# Tuning a minibinder against an Alcaligenaceae endopeptidase

The starting design is a 68-residue minibinder that lays two helices against a largely helical surface of its target, an endopeptidase from Alcaligenaceae.

Target sequence, possibly a single domain: MTSGHDPLDLLGQERTEAEKAEEERLAREREKSDLCVVMGSKEGRRVVWRLLEQAGIHRISFVPGDPLATAFNEGQRNLGLKLQADVEAASQKRFIDMMREAQEQKERDEQRNADRRNRSAE

Starting binder: RDRFDRFLDRFDRRAKKAIERLKANGGSPEDVREASEEFAQAFFSNFIRILRDDDDDDDVEAFFAFFA

Computed backbone of the complex, before any changes:
Amino acid sequence: MTSGHDPLDLLGQERTEAEKAEEERLAREREKSDLCVVMGSKEGRRVVWRLLEQAGIHRISFVPGDPLATAFNEGQRNLGLKLQADVEAASQKRFIDMMREAQEQKERDEQRNADRRNRSAE
Amino acid sequence: RDRFDRFLDRFDRRAKKAIERLKANGGSPEDVREASEEFAQAFFSNFIRILRDDDDDDDVEAFFAFFA
Repeated sequence: MTSGHDPLDLLGQERTEAEKAEEERLAREREKSDLCVVMGSKEGRRVVWRLLEQAGIHRISFVPGDPLATAFNEGQRNLGLKLQADVEAASQKRFIDMMREAQEQKERDEQRNADRRNRSAE
Repeated sequence: RDRFDRFLDRFDRRAKKAIERLKANGGSPEDVREASEEFAQAFFSNFIRILRDDDDDDDVEAFFAFFA
């Protein structure tokens, strides 16, 4: 704070770079805030889980005989891993909630399918 | 949430079409990987923003019109 009397030329250039840095910081804060809001509801967590599944973070990217399809899948997975990291950074608690809720839904679906097969076999 | 399923399907189709054009133009695996990530980044960022706002149908339609 001791050098705040610089000429306007220096303040003008610093203001431009500072304005860019501030805009980027605000954009990142908005992104974190948006994720926090979405992760705050069970419905939002379900959708985020669907995006992660769509990105293929738990699937193999390799497509035999097709290196471009493999690269496409790798790009999708890379973004999905970044999204997961952002979700964890926004709220560890909600990330854990999402994982638990996804597992519970999978178990309900598997039980429902098993029940349907048993009824059909009768 | 039938709408969200349709959004994800539409995104997947458009992403694959864009990558097929890169392949036809002689794109390398590195080019395809980077383009795939950038396309997903743009879609996910806009999709999250729309979900955060509890958006009405107009915002959702505008988003898909942009990708048409």

The binder's first helix runs from target V47 and R50 toward target F72 and L68. Its second helix returns along target G75 and L79 to reach target D34. The structures and binding effects described here may be plausible, but all are computed rather than measured.

Target residues are always labelled as such; all others belong to the binder.

## 1. A15M and F47M

A15 touches target F72, while F47 rests against target V47 and L51. What happens when both become methionine?

Result: Predicted binding is about the same, so the starting design remains the running best. M15 additionally reaches target Q76, but M47 finds no steady partner. A gain and a loss may cancel.

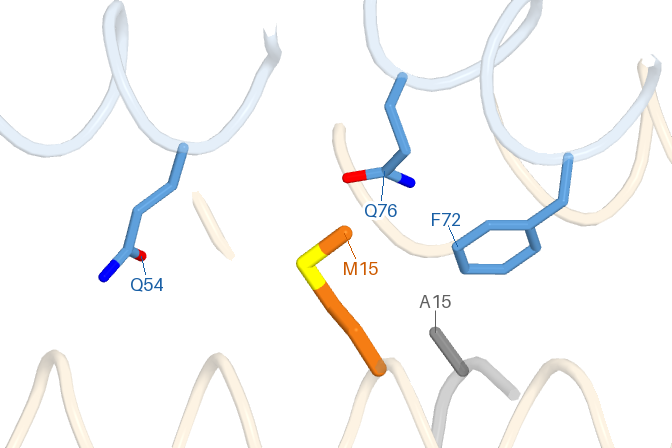
A15M, with the old side chain gray, the new one orange, and target Q54, F72 and Q76 blue. In every panel, a dashed line is a polar contact in that particular model; the text follows the consensus of the predictions, so the two can differ.

## 2. R33A and A40L

In the second helix, R33 touches target A71 and forms a salt bridge with target E74, while A40 meets target L79. What follows from shrinking one and enlarging the other?

Result: The pair leaves predicted binding essentially unchanged and is dropped. A33 keeps only target A71, while L40 adds target Q76. Contacts shift elsewhere too, with F44 leaving target A55 and L79, so the effects may offset each other.

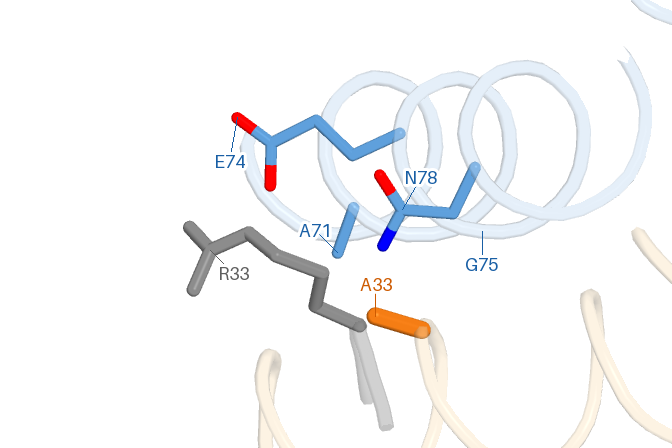
R33A beside target A71, E74, G75 and N78.

## 3. I19M and E37D

I19 lies against target F72; E37 touches target G75 and pairs with target K82. How do a flexible methionine and a shorter acid fare?

Result: This mutant is predicted to diminish binding greatly and is discarded. It has no reliably modelled position on the target, so contacts cannot explain the loss, and neither mutation can be singled out.

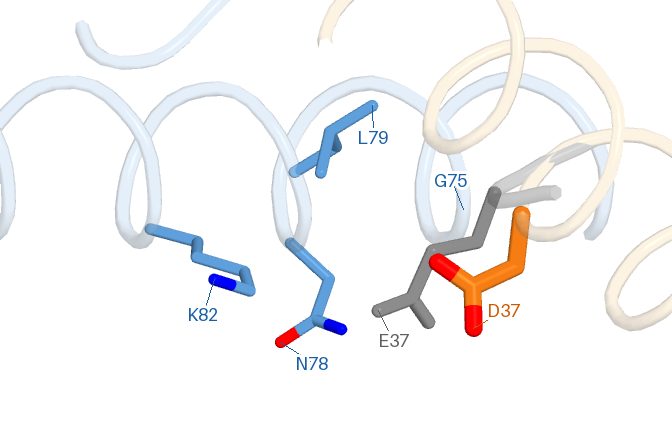
E37D near target G75, N78, L79 and K82.

## 4. F11Y

F11, in the first helix, only grazes target Q76. What does adding a hydroxyl to its ring do?

Result: F11Y is predicted to boost binding and joins the running best. Y11 lies against target Q54 and hydrogen-bonds to target Q76. Farther along, I19 gains target A69 and L22 gains target F72. The hydroxyl probably anchors the ring between the glutamines, whose polar amides suit tyrosine.

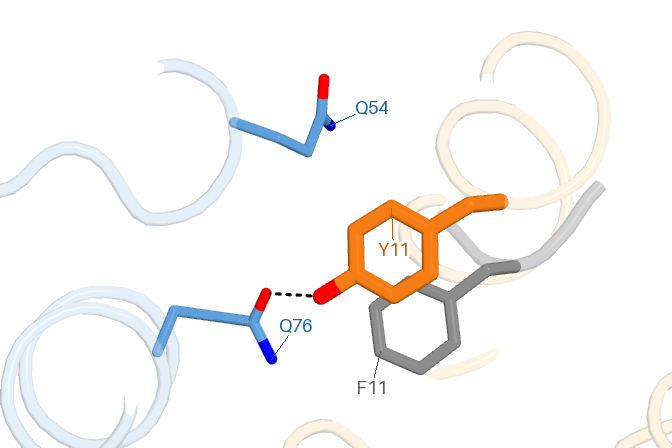
F11Y with target Q54 and Q76.

## 5. G27W

G27 sits in the loop between the helices, scarcely brushing target L68. Does a bulky tryptophan make a difference?

Result: Expected binding hardly moves, and glycine stays. W27 also just skims target L68, suggesting that its extra surface goes unused.

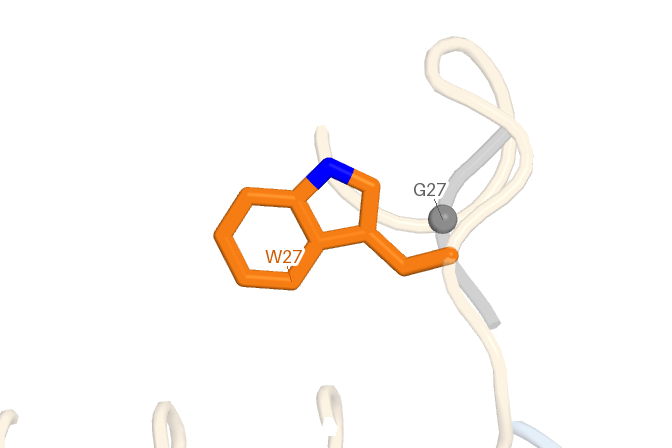
G27W, with no target residue close enough to draw.

## 6. L8E

L8, in the first helix, leans on target R50. What if it carries a charge opposite to that arginine's?

Result: Modelled binding stays level, and the mutation is not kept. E8 forms a salt bridge with target R50, but amid other shifts, I19 loses target A69 and L22 loses target F72. The charge pair may merely compensate for lost nonpolar contact.

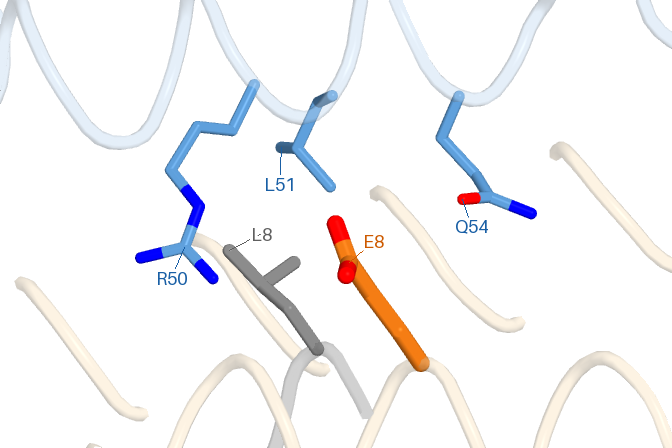
L8E beside target R50, L51 and Q54.

## 7. L8F and K23R

L8 meets target R50, while K23, at the helix's far end, pairs with target D66 and touches target L68. How do phenylalanine and arginine compare?

Result: Together they are predicted to boost binding, and both carry forward alongside Y11. F8 spreads over target V47, R50 and L51. R23 keeps the salt bridge but leaves target L68, and I48 picks up target L35. The ring's broader coverage is a plausible cause, although neither mutation is tested alone.

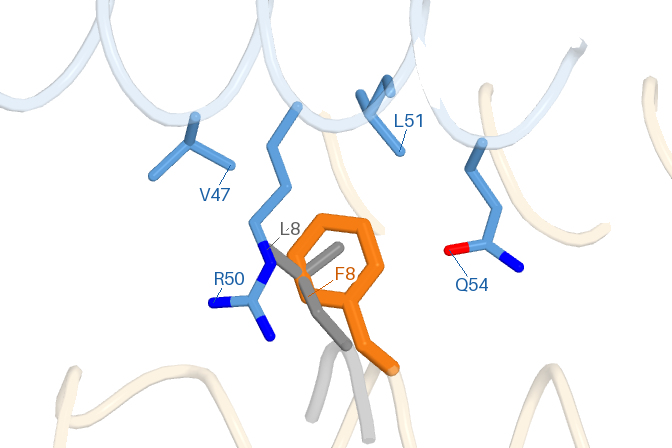
L8F among target V47, R50, L51 and Q54.

## 8. I48V

I48, in the second helix, contacts target D34 and L35. What comes of trimming it by one carbon?

Result: The trim is predicted to diminish binding, so isoleucine stays. V48 retains target D34 but loses target L35. Valine probably fills this space less snugly.

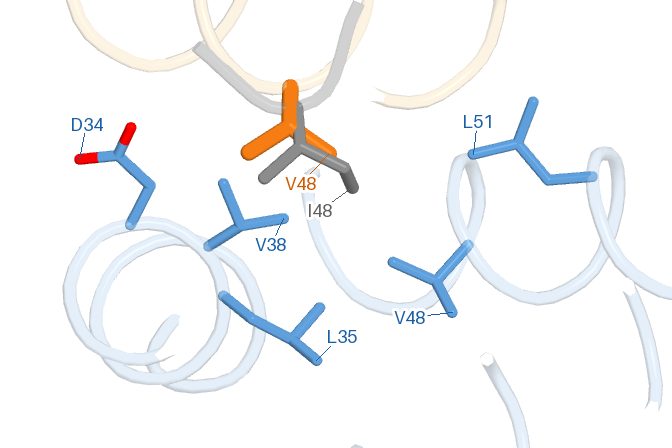
I48V near target D34, L35, V38, V48 and L51.

## 9. R52M

R52 lies against target D34 and V37, forming a salt bridge with the aspartate. How does an uncharged methionine perform?

Result: Predicted binding diminishes, and the running best keeps arginine. M52 touches target D34, V37 and V38 but cannot form the salt bridge. F8 loses target V47, and I48 loses target D34 and L35. The charge pair may hold this end of the helix in place.

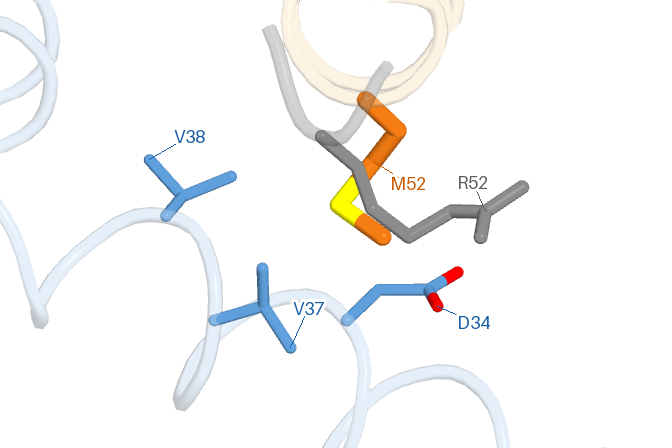
R52M with target D34, V37 and V38.

## 10. D2L and I48V

D2, near the binder's N-terminus, sits close to the like-charged target E43; I48 touches target D34 and L35. What happens when the acid becomes leucine and the isoleucine becomes valine?

Result: The combination is predicted to diminish binding and is set aside. L2 meets target R46, V48 keeps both partners this time, and I19 loses target A69. Valine is the likelier cause given its effect alone, though its contacts here do not explain the decline.

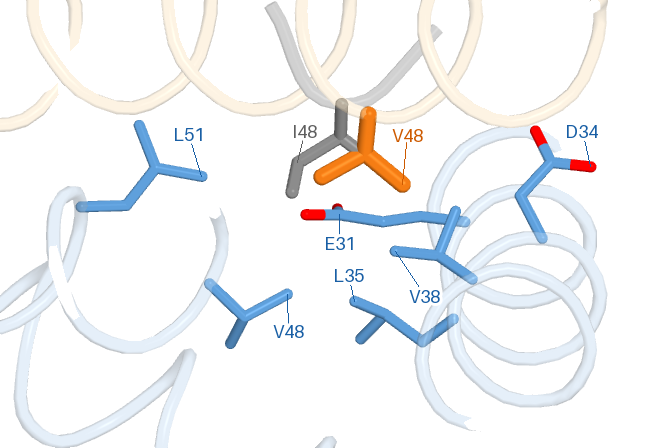
I48V amid target E31, D34, L35, V38, V48 and L51.

## 11. D54Q

The loop residue D54 also lies near target E43. Does neutralizing its charge matter?

Result: Little change in binding is predicted, so aspartate remains. Q54 makes only glancing contact with target E43, and I48 gains target L51. Any repulsion at this edge is probably weak.

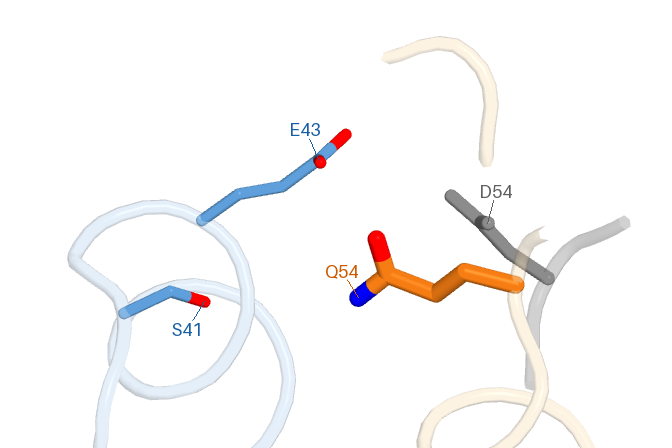
D54Q beside target S41 and E43.

## 12. F44R

F44, in the second helix, nestles among target L51, A55, L79 and L83. What does arginine do in its place?

Result: F44R is predicted to diminish binding and is not carried forward. R44 forms salt bridges with target E31 and D86 but keeps only target L83 from the original patch. The new charge pairs apparently fail to repay the lost hydrophobic packing.

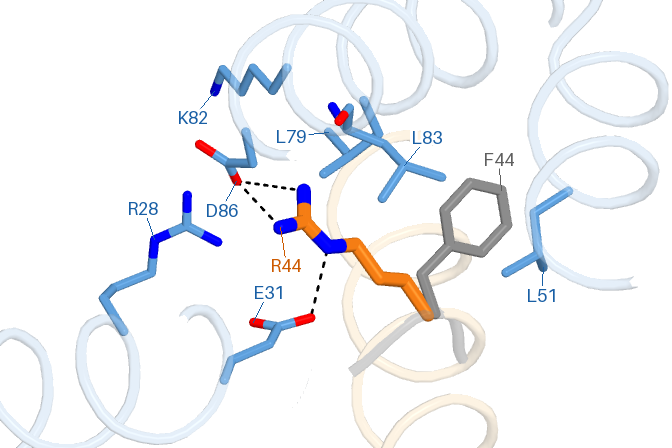
F44R with target E31, L51, L79, L83 and D86 among its neighbours.

## 13. I19L

I19, in the first helix, contacts target A69 and F72. What is the effect of moving its side-chain branch outward?

Result: A boost in binding is predicted, and this mutant becomes the running best. L19 keeps both partners and adds target L68, although F8 loses target V47. With size and polarity essentially unchanged, a better shape match is the likely reason.

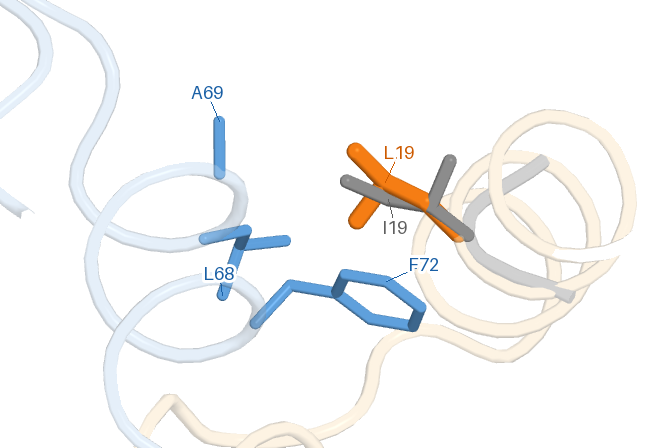
I19L against target L68, A69 and F72.

## 14. F44V

F44 still covers target L51, A55, L79 and L83. How does the smaller valine fare?

Result: Computed binding is about equal, and phenylalanine is retained. V44 holds target L79 and L83, while S45 gains a hydrogen bond to target E31. Taken with F44R, this suggests that nonpolar character matters more here than a large ring.

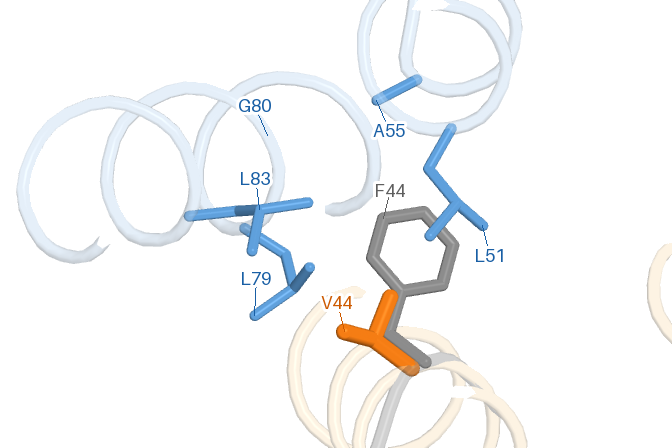
F44V among target L51, A55, L79, G80 and L83.

## 15. D12E and R33A

D12 hydrogen-bonds to target Q54; R33 touches target A71 and pairs with target E74. What if the acid lengthens and the arginine shrinks?

Result: Neither mutation is kept, as predicted binding holds roughly steady. E12 preserves the hydrogen bond, while A33 touches only target A71. As in mutant 2, the salt bridge seems dispensable, though R33A is never tested alone.

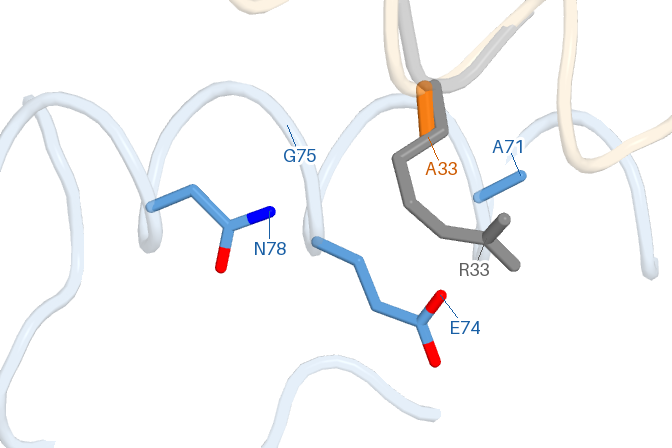
R33A near target A71, E74, G75 and N78.

## 16. E37S

E37, in the second helix, lies along target G75 and L79 and pairs with target K82. What does a small, neutral serine change?

Result: Binding is expected to be much the same, and glutamate stays. S37 gives up target L79 and K82 but hydrogen-bonds to the backbone of target G75, while S45 bonds to target E31. These bonds may make up for the salt bridge, whose loss alone therefore seems unlikely to explain mutant 3.

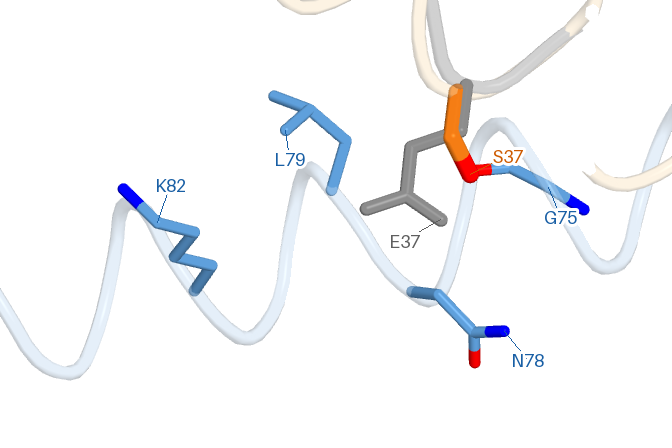
E37S beside target G75, N78, L79 and K82.

## The final design and what the target wants

The overall best combines L8F, F11Y, I19L and K23R. It is predicted to bind far better than the starting design, with a confidently modelled interface.

Final binder: RDRFDRFFDRYDRRAKKALERLRANGGSPEDVREASEEFAQAFFSNFIRILRDDDDDDDVEAFFAFFA

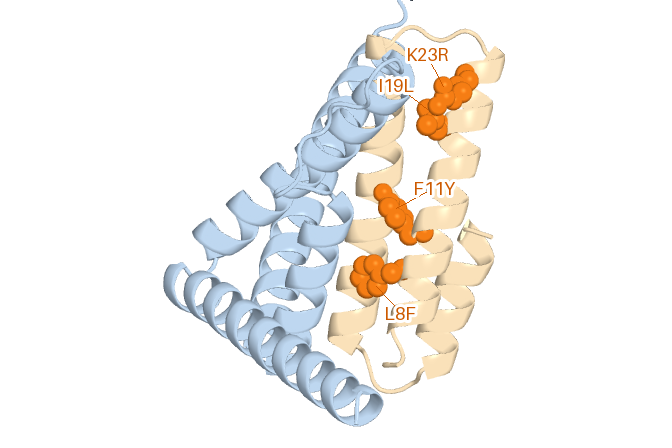
The final complex, with the target pale blue, the binder pale orange, and side chains that differ from the start as orange spheres.

The predictions favor well-fitted nonpolar side chains along both helices. L19, L22 and V32 cover the patch around target L68 and F72. F8, F44 and F47 gather around target L51, and I48 reaches target L35. Leucine is preferred to isoleucine at position 19, and isoleucine to valine at 48, while 44 accepts phenylalanine or valine.

Among polar contacts, they favor tyrosine at 11, bonding to target Q76, and arginine at 52, pairing with target D34. S36 also bonds to target Q76 but is never varied, and the benefit of F8 and R23 is known only jointly.

The changes to avoid, on these predictions, are arginine at 44, valine at 48, methionine at 52, and I19M combined with E37D. Bulk at loop position 27 and charge removal at 54 offer little, and a new salt bridge at 8 or 44 brings no predicted gain over the nonpolar contact it replaces.